User: An exposed tryptophan sits on a strand of the target, a Streptomyces Cu-Zn superoxide dismutase, and a nanobody is modelled against it.
Target sequence: MTAEGGDGEIREQDMVAAGTFVRAVGAVAGAAALVMLTGGASGAREVTAAEGVGAASRAGDVRGGGVWMRAQGSFAPPNAFVPSSAVTYAMDRVPAAAGIEIGQHSDESGTAVWARLSGLVPNRAYGMHVHTSPCGADPKAAGPHYQHRAEGHADPANEVWLDFRTDGEGNGESWVLHDWSFREGGARSVVIHDEQGGAGDRLACFTVPFGSYGRG
Starting nanobody: QVQLVESGGGLVQAGGSLRLSCTASGYISSSDYYAWYRQAPGKERELVAAITGNDHASYADSVKGRFTISRDNTKNTVSLQMDSLKPEDTAVYYCNAARLYMDSDYIEHFWGQGTQVTVSS

A model of the two together, with the target as the first chain:
């Protein structure tokens, strides 16, 4: 328990373990660095699965609840004997058995999405975005980028970009906040791209059941 | 513990420019998210601009094309260049940093004290 971030201890030692999400705690103006408590000893977090089950909220920070989702997968080629919701189209850049975990929290303040990846090529930049359709054997099956408003161009404010760079061990992570929520059924996958930004060949796809909050 | 200090606010005529700055102290991760929010009297706080740990910027529709957010991880600063200011931009502007704790599904927010921006007609 050094002050090191790696607040993995948080899972149960709770500080924070009660599950946590985008907080609008600073909804009040001011220098509310909401010190959630350094030094550990925070309360537990309740984490449950799926919308009615997986919503986790922090007492005092979230007014009611929210939708949350967590999904994880291991990449396999499209024709693998055992089907996987995580498909790689380019095993030299997204190897088989590389890992991906995606999390989402949406509430009245908006939506956070995060990603954690392992087993990728070290020291490499990747693009990653949320897409409208489930993955298939054809990379195009995932459809276009999810857009909050229909537009003819890619825009990080209107889409969900999770671009990342891997470290020397092939691990990467990324996250984004938006002040809007997914349309119900409109976001169905994340796609890893060969380049960061709005372009690049599709290297891999992970089918993800993103939830919607509020009016769908 | 992270502390955020804003500067650069003030009074400016419509059509003018201001540059807000926010300096973060304490332990800062390059993956932290930064944003500027604003709140006018009697209104809800609203997101103005945000920049991710991967340097992707996003903007509210009301400021697109006029405001530019940027960050400098070596100085732990986040800036908001505000051009073509309108009286409707009058508000207290708050710097926000957010840190995600993935294993506990928790996002910690840090806020500055706010800096007043007043745009006269």
């Amino acid at each position: 328990m050094t002050a090191e971030g790696g607040d993995g201890e948080i899972r149960e030692q709770d500080m924070v373990a009660a599950g946590t999400f985008v907080r609008a705690v600073g909804a009040v103006a001011g220098a509310a660095a909401l010190v959630m408590l350094t030094g550990g000893a925070s309360g537990a977090r309740e984490v449950t699965a799926a919308e009615g089950v997986g919503a986790a909220s922090r007492a005092g920070d979230v007014r009611g609840g929210g939708v949350w989702m967590r999904a994880q997968g291991s990449f396999a080629p499209p024709n693998a004997f055992v089907p996987s919701s995580a498909v790689t189209y380019a095993m030299d850049r997204v190897p088989a058995a590389a890992g991906i975990e995606i999390g989402q929290h949406s509430d009245e303040s908006g939506t956070a999405v995060w990603a954690r990846l392992s087993g990728l090529v070290p020291n490499r930049a990747y693009g990653m975005h949320v897409h409208t359709s489930p993955c298939g054997a054809d990379p195009k099956a995932a459809g276009p980028h999810y857009q909050h408003r229909a537009e003819g161009h890619a825009d990080p404010a209107n889409e969900v970009w999770l671009d990342f760079r891997t470290d020397g061990e092939g691990n990467g992570e990324s996250w984004v906040l938006h002040d809007w929520s997914f349309r119900e059924g409109g976001a169905r996958s994340v796609v890893i791209h060969d380049e960061q930004g709005g372009a690049g060949d599709r290297l891999a796809c992970f089918t993800v059941p993103f939830g919607s909050y509020g009016r769908g | 513990q992270v502390q955020l200090v804003e500067s650069g606010g003030g009074l400016v005529q419509a059509g003018g420019s201001l540059r807000l700055s926010c300096t973060a102290s304490g332990y800062i991760s390059s993956s932290d998210y930064y944003a500027w929010y604003r709140q006018a009297p009697g209104k809800e706080r609203e997101l103005v601009a945000a920049i991710t740990g991967n340097d992707h910027a996003s903007y509210a529709d009301s400021v697109k094309g006029r405001f530019t957010i940027s960050r400098d991880n070596t100085k732990n600063t986040v800036s908001l260049q505000m051009d073509s200011l309108k009286p409707e931009d009058t508000a207290v502007y708050y710097c926000n940093a957010a840190r995600l704790y993935m294993d506990s599904d928790y996002i910690e927010h840090f806020w500055g004290q706010g800096t007043q921006v007043t745009v006269s007609s």
How should I read the candidates?

Reply: Every structure and binding outcome here is computed, not measured. Edits are always in the binder, and numbering runs sequentially along each chain, without an antibody scheme. That tryptophan is the target's Trp175, flanked by Trp114 and Leu177.

User: How does a candidate with arginine 99 to valine and methionine 102 to tyrosine fare against the start?

Reply: It is predicted to fare far worse, with no reliable placement on the target. In CDR3, Arg99 only grazes target Trp175, but Met102 lies against target Trp114, Arg116 and Glu173, its backbone hydrogen-bonded to Arg70. A rigid ring may fit poorly where flexible methionine sits.

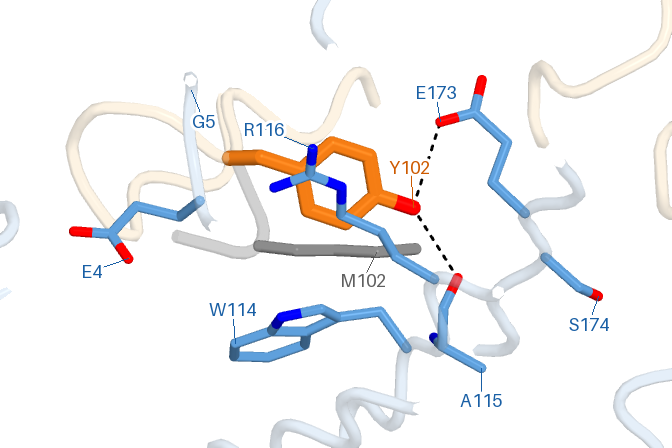
Methionine 102 to tyrosine near target Trp114, Arg116 and Glu173, with the old side chain gray, the new one orange and the target blue. Throughout, dashed lines are the polar contacts of just the one model drawn; some don't hold up in repeat predictions, and the text doesn't count them.

User: Would tyrosine 33 to isoleucine, arginine 99 to tyrosine and tyrosine 101 to arginine leave binding unaffected?

Reply: No, predicted binding drops sharply, and no dependable pose emerges. Tyr33, in CDR1, originally covers target Trp175 and Leu177, while the other two positions contribute little direct contact. Which edit does the damage is unclear.

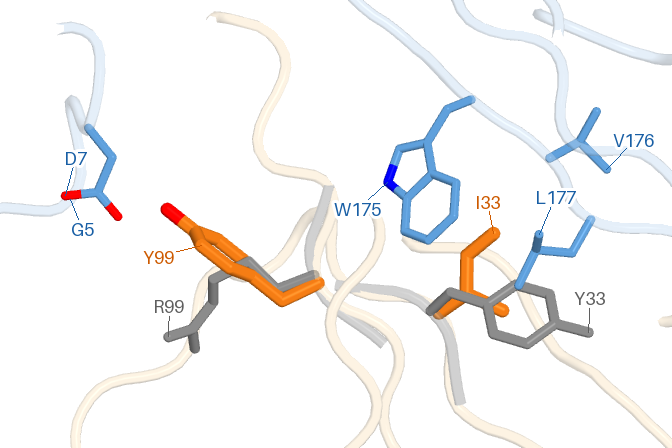
Tyrosine 33 to isoleucine and arginine 99 to tyrosine, overlaid on the earlier pose near target Trp175 and Leu177.

User: How do tyrosine 101 to asparagine and isoleucine 107 to valine affect the favourability of binding?

Reply: It goes far down in the prediction, and the placement is uncertain. Ile107 originally rests on target Val22 and Trp175. Tyr101 has no lasting target contact, though it might support the shape of CDR3.

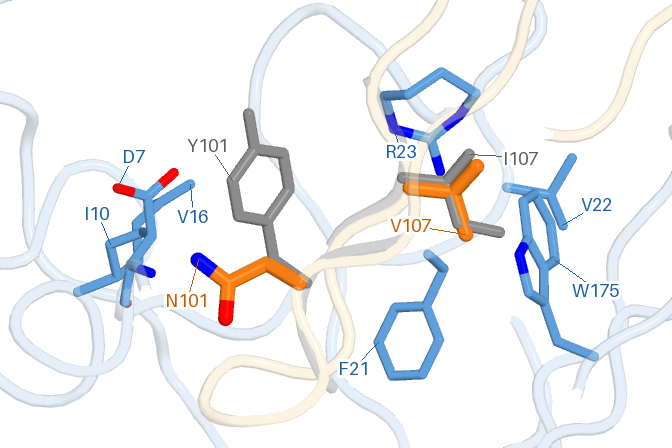
Isoleucine 107 to valine and tyrosine 101 to asparagine, overlaid on the earlier pose near target Val22 and Trp175.

User: Does binding survive serine 58 to glycine, leucine 100 to phenylalanine and tyrosine 106 to glutamine intact?

Reply: No, it is predicted to weaken greatly, without a trustworthy pose. In the start, Ser58 touches target Ala157, Leu100 nestles against both target tryptophans, and Tyr106 makes no stable contact. Phenylalanine may be the wrong shape for leucine's spot.

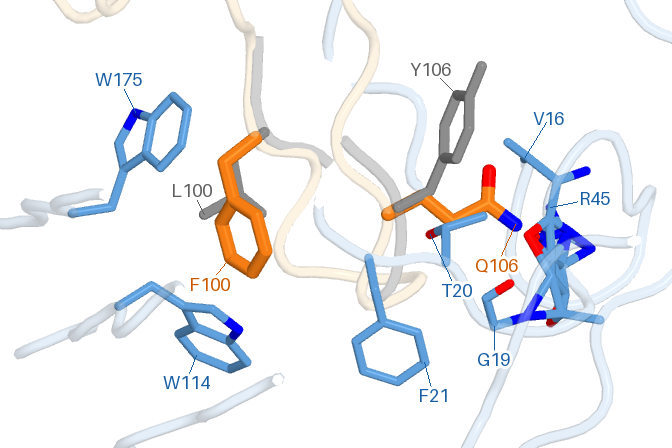
Leucine 100 to phenylalanine and tyrosine 106 to glutamine, overlaid on the earlier pose near target Trp114 and Trp175.

User: How does the candidate with tyrosine 33 to glutamine, serine 104 to threonine and isoleucine 107 to valine compare?

Reply: It is predicted to fare far better, in a different pose, and becomes the best design so far. Gln33 gives up tyrosine's contact with target Leu177 but stays on Trp175, and its amide hydrogen-bonds to that residue's backbone. Thr104 reaches target Glu12, where serine had no partner, and Val107 keeps Trp175 while leaving Val22. Valine also appears in an earlier loser, so its companions evidently matter.

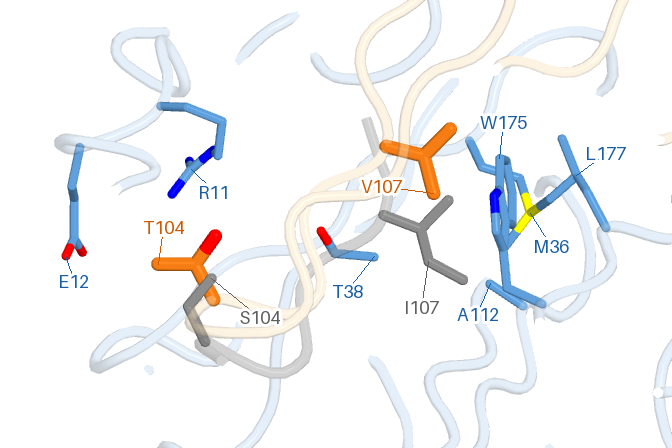
Isoleucine 107 to valine and serine 104 to threonine, with target Glu12, Trp175 and Leu177.

User: Is binding unaffected by serine 31 to tyrosine, leucine 100 to tyrosine and aspartate 105 to glutamate?

Reply: No, modelled binding drops steeply and the binder docks differently. Position 31 loses its backbone hydrogen bond to target Trp175. Tyr100 leaves the tryptophans for target Lys140, Gly143 and Pro144, while Glu105 trades a salt bridge with target Arg70 for one with Arg202. These new contacts apparently cannot replace the old.

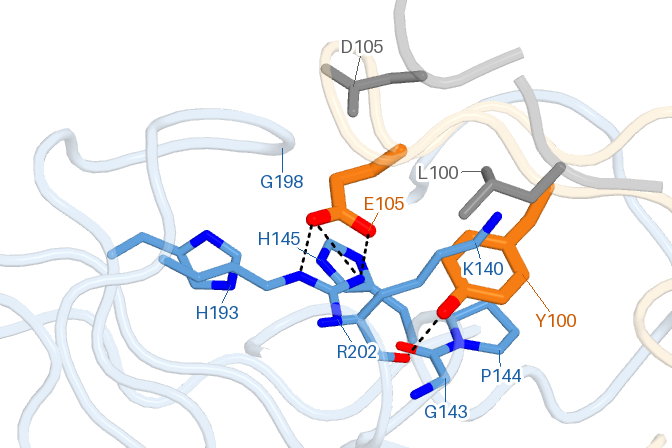
Aspartate 105 to glutamate and leucine 100 to tyrosine near target Lys140, Pro144 and Arg202, with the old binder overlaid on the new pose.

User: What do histidine 56 to valine and alanine 57 to proline do to the favourability of binding?

Reply: It goes far up in the prediction, and both CDR2 edits are carried forward. Val56 loses histidine's hydrogen bond to target Asp163 but still lies against it and Trp161, and adds Pro156. As the pose shifts, binder Asn54 gains packing on target Asp163 and Phe164 and a hydrogen bond to the Glu173 backbone. Pro57, like alanine, only brushes target Pro156. A compact nonpolar side chain at 56 plausibly lets the loop settle closer.

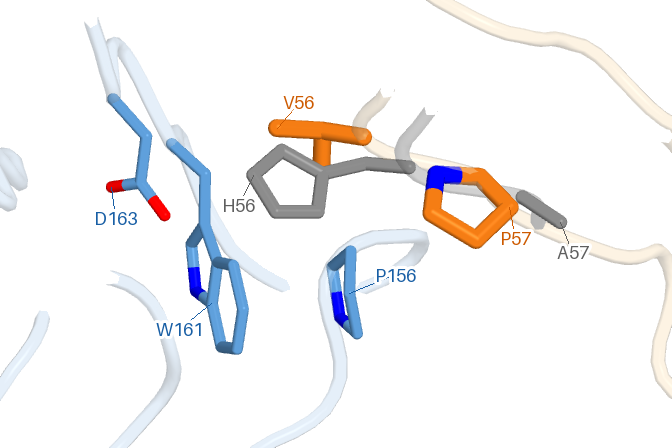
Histidine 56 to valine and alanine 57 to proline, with target Pro156, Trp161 and Asp163.

User: Does binding survive arginine 99 to histidine, methionine 102 to asparagine and tyrosine 106 to methionine?

Reply: No, it is expected to weaken greatly, and the pose changes. Asn102 hydrogen-bonds to target Arg116 but loses methionine's backbone bond to Arg70 and its packing on Trp114 and Glu173. Positions 99 and 106 remain peripheral, which suggests that a short polar residue is a poor substitute at 102.

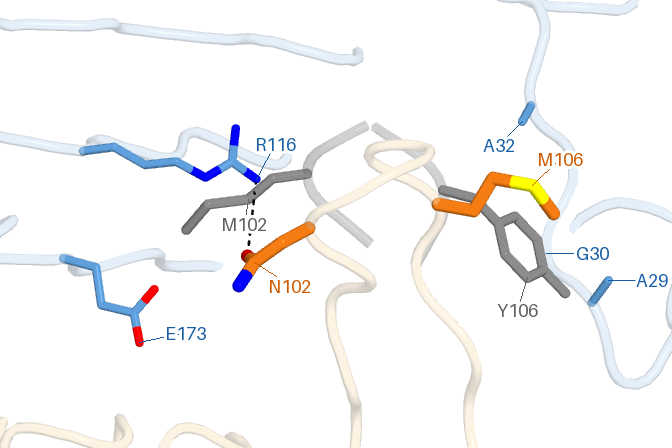
Methionine 102 to asparagine and tyrosine 106 to methionine near target Arg116 and Glu173, with the old binder overlaid on the new pose.

User: How do asparagine 54 to glycine, valine 56 to methionine and tyrosine 106 to arginine fare against the best design so far?

Reply: They are predicted to fare far worse. Gly54 loses all of asparagine's contacts, including hydrogen bonds to target Ser174 and the backbones of Asp163 and Glu173. Met56 keeps target Trp161 and Asp163 but lets go of Pro156, and position 106 still has no steady partner. The loosened CDR2 is the likely cause.

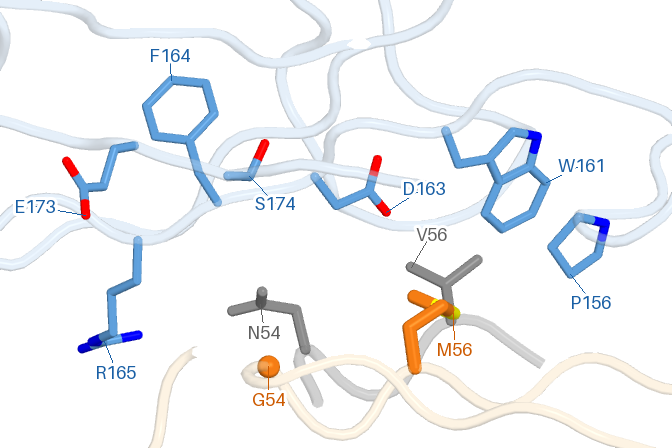
Valine 56 to methionine and asparagine 54 to glycine, with target Pro156, Trp161, Asp163 and Glu173.

User: Would asparagine 54 to valine, valine 56 to isoleucine and aspartate 103 to serine leave binding unchanged?

Reply: No, predicted binding drops. Ile56 keeps valine's partners, and Val54 still touches target Asp163 and Phe164, but its side chain cannot hydrogen-bond. Ser103 also loses aspartate's backbone bond to target Arg70. Either polar loss could be responsible.

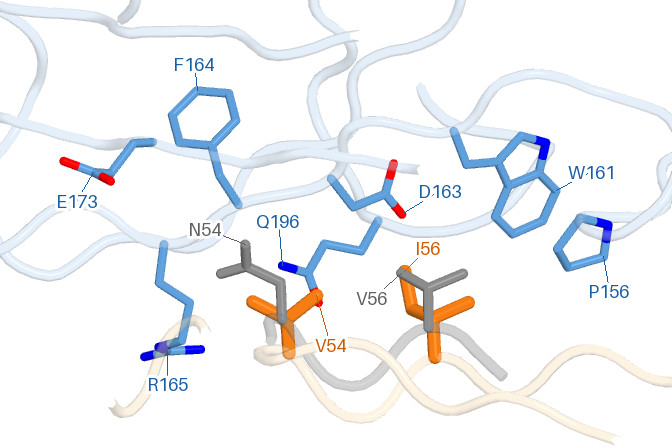
Asparagine 54 to valine and valine 56 to isoleucine, with target Pro156, Trp161, Asp163 and Phe164.

User: How is favourability affected by serine 31 to threonine, glutamine 33 to leucine and leucine 100 to threonine?

Reply: Computed favourability falls a long way, with no convincing pose. All three original residues touch target Trp175. Leucine cannot make glutamine's side-chain hydrogen bond, and threonine offers the tryptophans less nonpolar surface, so the losses may compound.

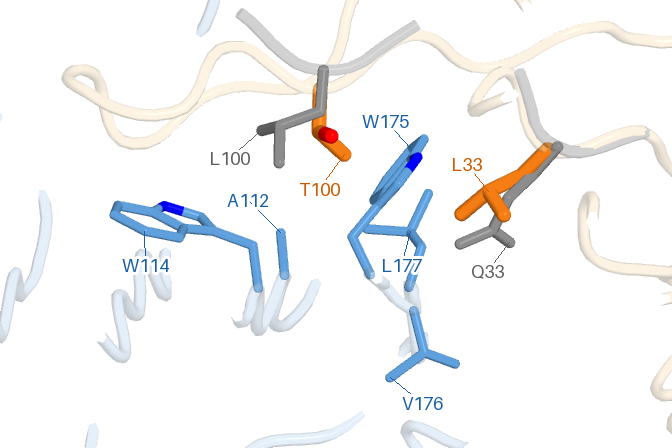
Leucine 100 to threonine and glutamine 33 to leucine, overlaid on the earlier pose near target Trp114 and Trp175.

User: Does binding come through serine 31 to aspartate and serine 58 to aspartate intact?

Reply: No, it is predicted to weaken severely, and the binder finds no settled position. Before the edits, Ser31 bonds through its backbone to target Trp175, and Ser58 rests on target Pro156 and Ala157. A negative charge at 58 might be repelled by the target's nearby Asp155.

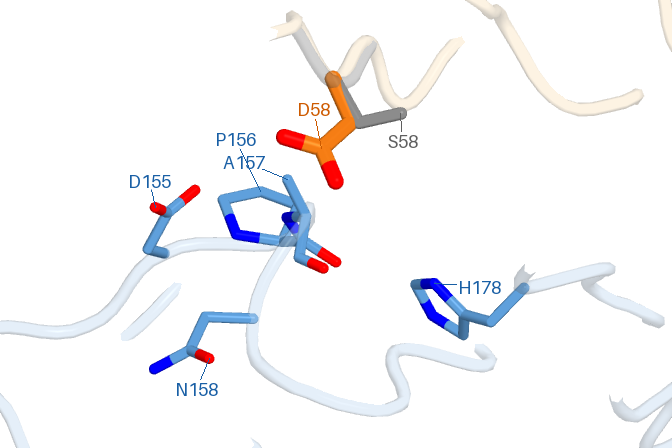
Serine 58 to aspartate, overlaid on the earlier pose near target Asp155, Pro156 and Ala157.

User: How does the candidate with isoleucine 28 to threonine, tyrosine 34 to lysine and aspartate 105 to glycine fare?

Reply: It is predicted to fare better and becomes the best design so far. Position 105 gives up a salt bridge with target Arg70 and a hydrogen bond to Trp114, gaining a backbone bond to His105. Binder Gln33 moves its hydrogen bond from the backbone of target Trp175 to that of Leu177. Glycine's flexibility may help CDR3 settle, though positions 28 and 34, which have no steady target contact before or after, could act indirectly.

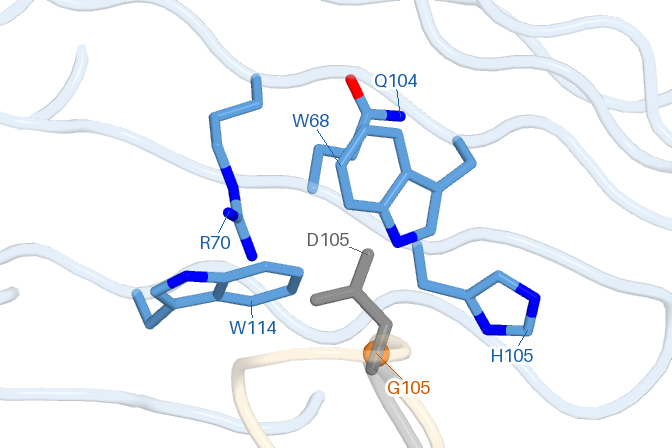
Aspartate 105 to glycine, with target Arg70, His105 and Trp114.

User: Is it true that serine 31 to asparagine and proline 57 to glycine leave binding unaffected?

Reply: Yes, it is essentially unaffected in the prediction, and the edits are not kept. Asn31 retains the backbone bond to target Trp175, and Gly57 only skims target Pro156, as proline does. This hints that valine mattered more than proline in the earlier CDR2 gain.

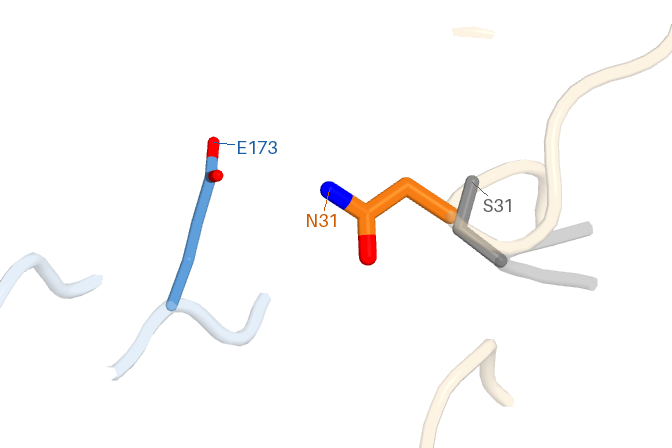
Serine 31 to asparagine, with target Glu173.

User: What happens to favourability with methionine 102 to aspartate, glycine 105 to glutamine and histidine 109 to isoleucine?

Reply: It goes far down in the model. Asp102 holds none of methionine's contacts, and Gln105 swaps the backbone bond to target His105 for packing on Trp68. Position 109 stays marginal, while binder Asn54 loses its packing on target Asp163. A short, charged side chain at 102 probably suits the face of target Trp114 badly.

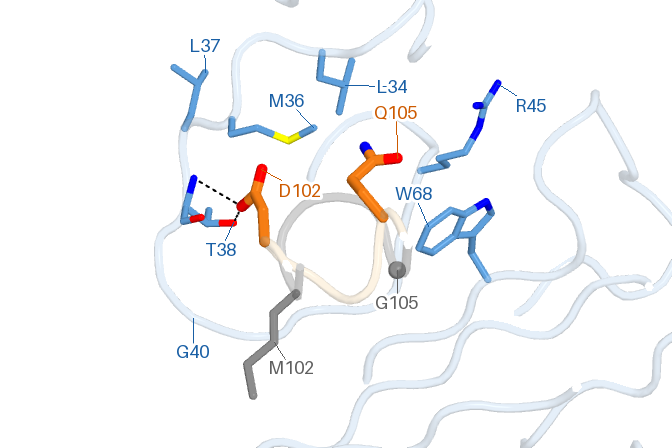
Methionine 102 to aspartate and glycine 105 to glutamine near target Thr38 and Trp68, with the old binder overlaid on the new pose.

User: Does binding survive leucine 100 to isoleucine, methionine 102 to leucine and valine 107 to methionine intact?

Reply: No, it is predicted to weaken. Ile100 keeps both target tryptophans, and Met107 adds target Ala112 to Trp175 and Leu177. Leu102 retains target Arg70, Trp114 and Arg116 and gains a backbone bond to Trp114, but no longer reaches Glu173. With so much preserved, the contacts do not clearly explain the decline.

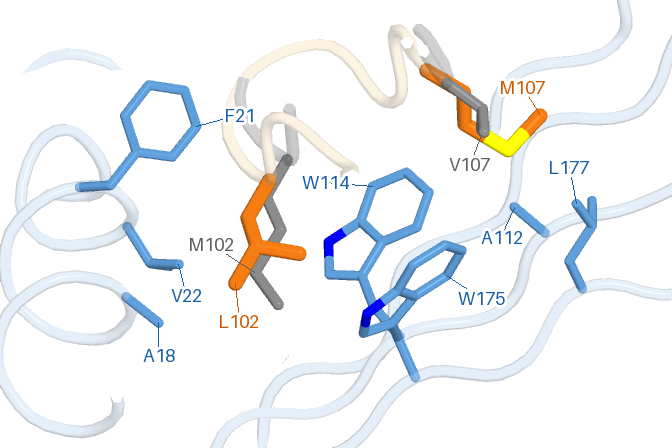
Methionine 102 to leucine and valine 107 to methionine near target Ala112, Trp114 and Trp175, with the old binder overlaid on the new pose.

User: Which design is best overall?

Reply: The one carrying Thr28, Gln33, Lys34, Val56, Pro57, Thr104, Gly105 and Val107. It is predicted to bind far better than the start, with a confidently modelled interface.
Final sequence: QVQLVESGGGLVQAGGSLRLSCTASGYTSSSDQKAWYRQAPGKERELVAAITGNDVPSYADSVKGRFTISRDNTKNTVSLQMDSLKPEDTAVYYCNAARLYMDTGYVEHFWGQGTQVTVSS

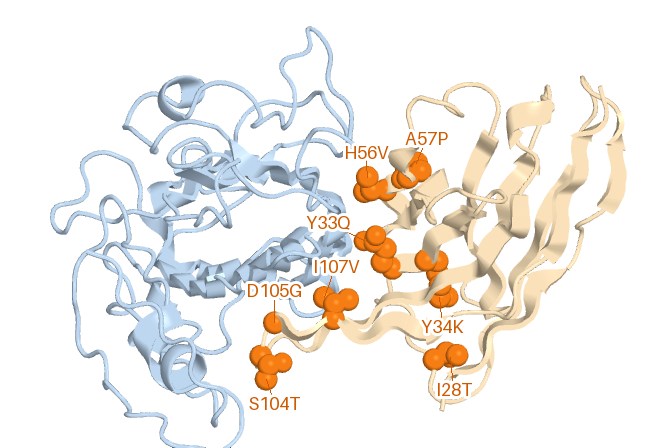
The whole final complex, with the target pale blue, the binder pale orange and side chains that differ from the start as orange spheres.

User: What does this target want from a binder?

Reply: The predictions favor nonpolar cover for target Trp175, supplied by binder Ala98, Leu100 and Val107, with Leu100 and a long, flexible Met102 also lying on target Trp114. Hydrogen bonds surround this core: binder Gln33 reaches the backbone of target Leu177, and the backbones of binder Ser31, Met102, Thr104 and Gly105 engage target Trp175, Arg70, Trp68 and His105 respectively.

In CDR2, they favor a hydrogen-bonding asparagine at 54, a compact nonpolar residue at 56 against target Pro156 and Trp161, and serine at 58. Framework Asp61 and Lys64 form salt bridges with target Arg149 and Asp155.

They disfavor candidates with aromatic rings at 100 or 102, short polar residues at either position, no amide at 54, or aspartates at 31 and 58. Because every candidate combines edits, these preferences for individual positions remain inferences.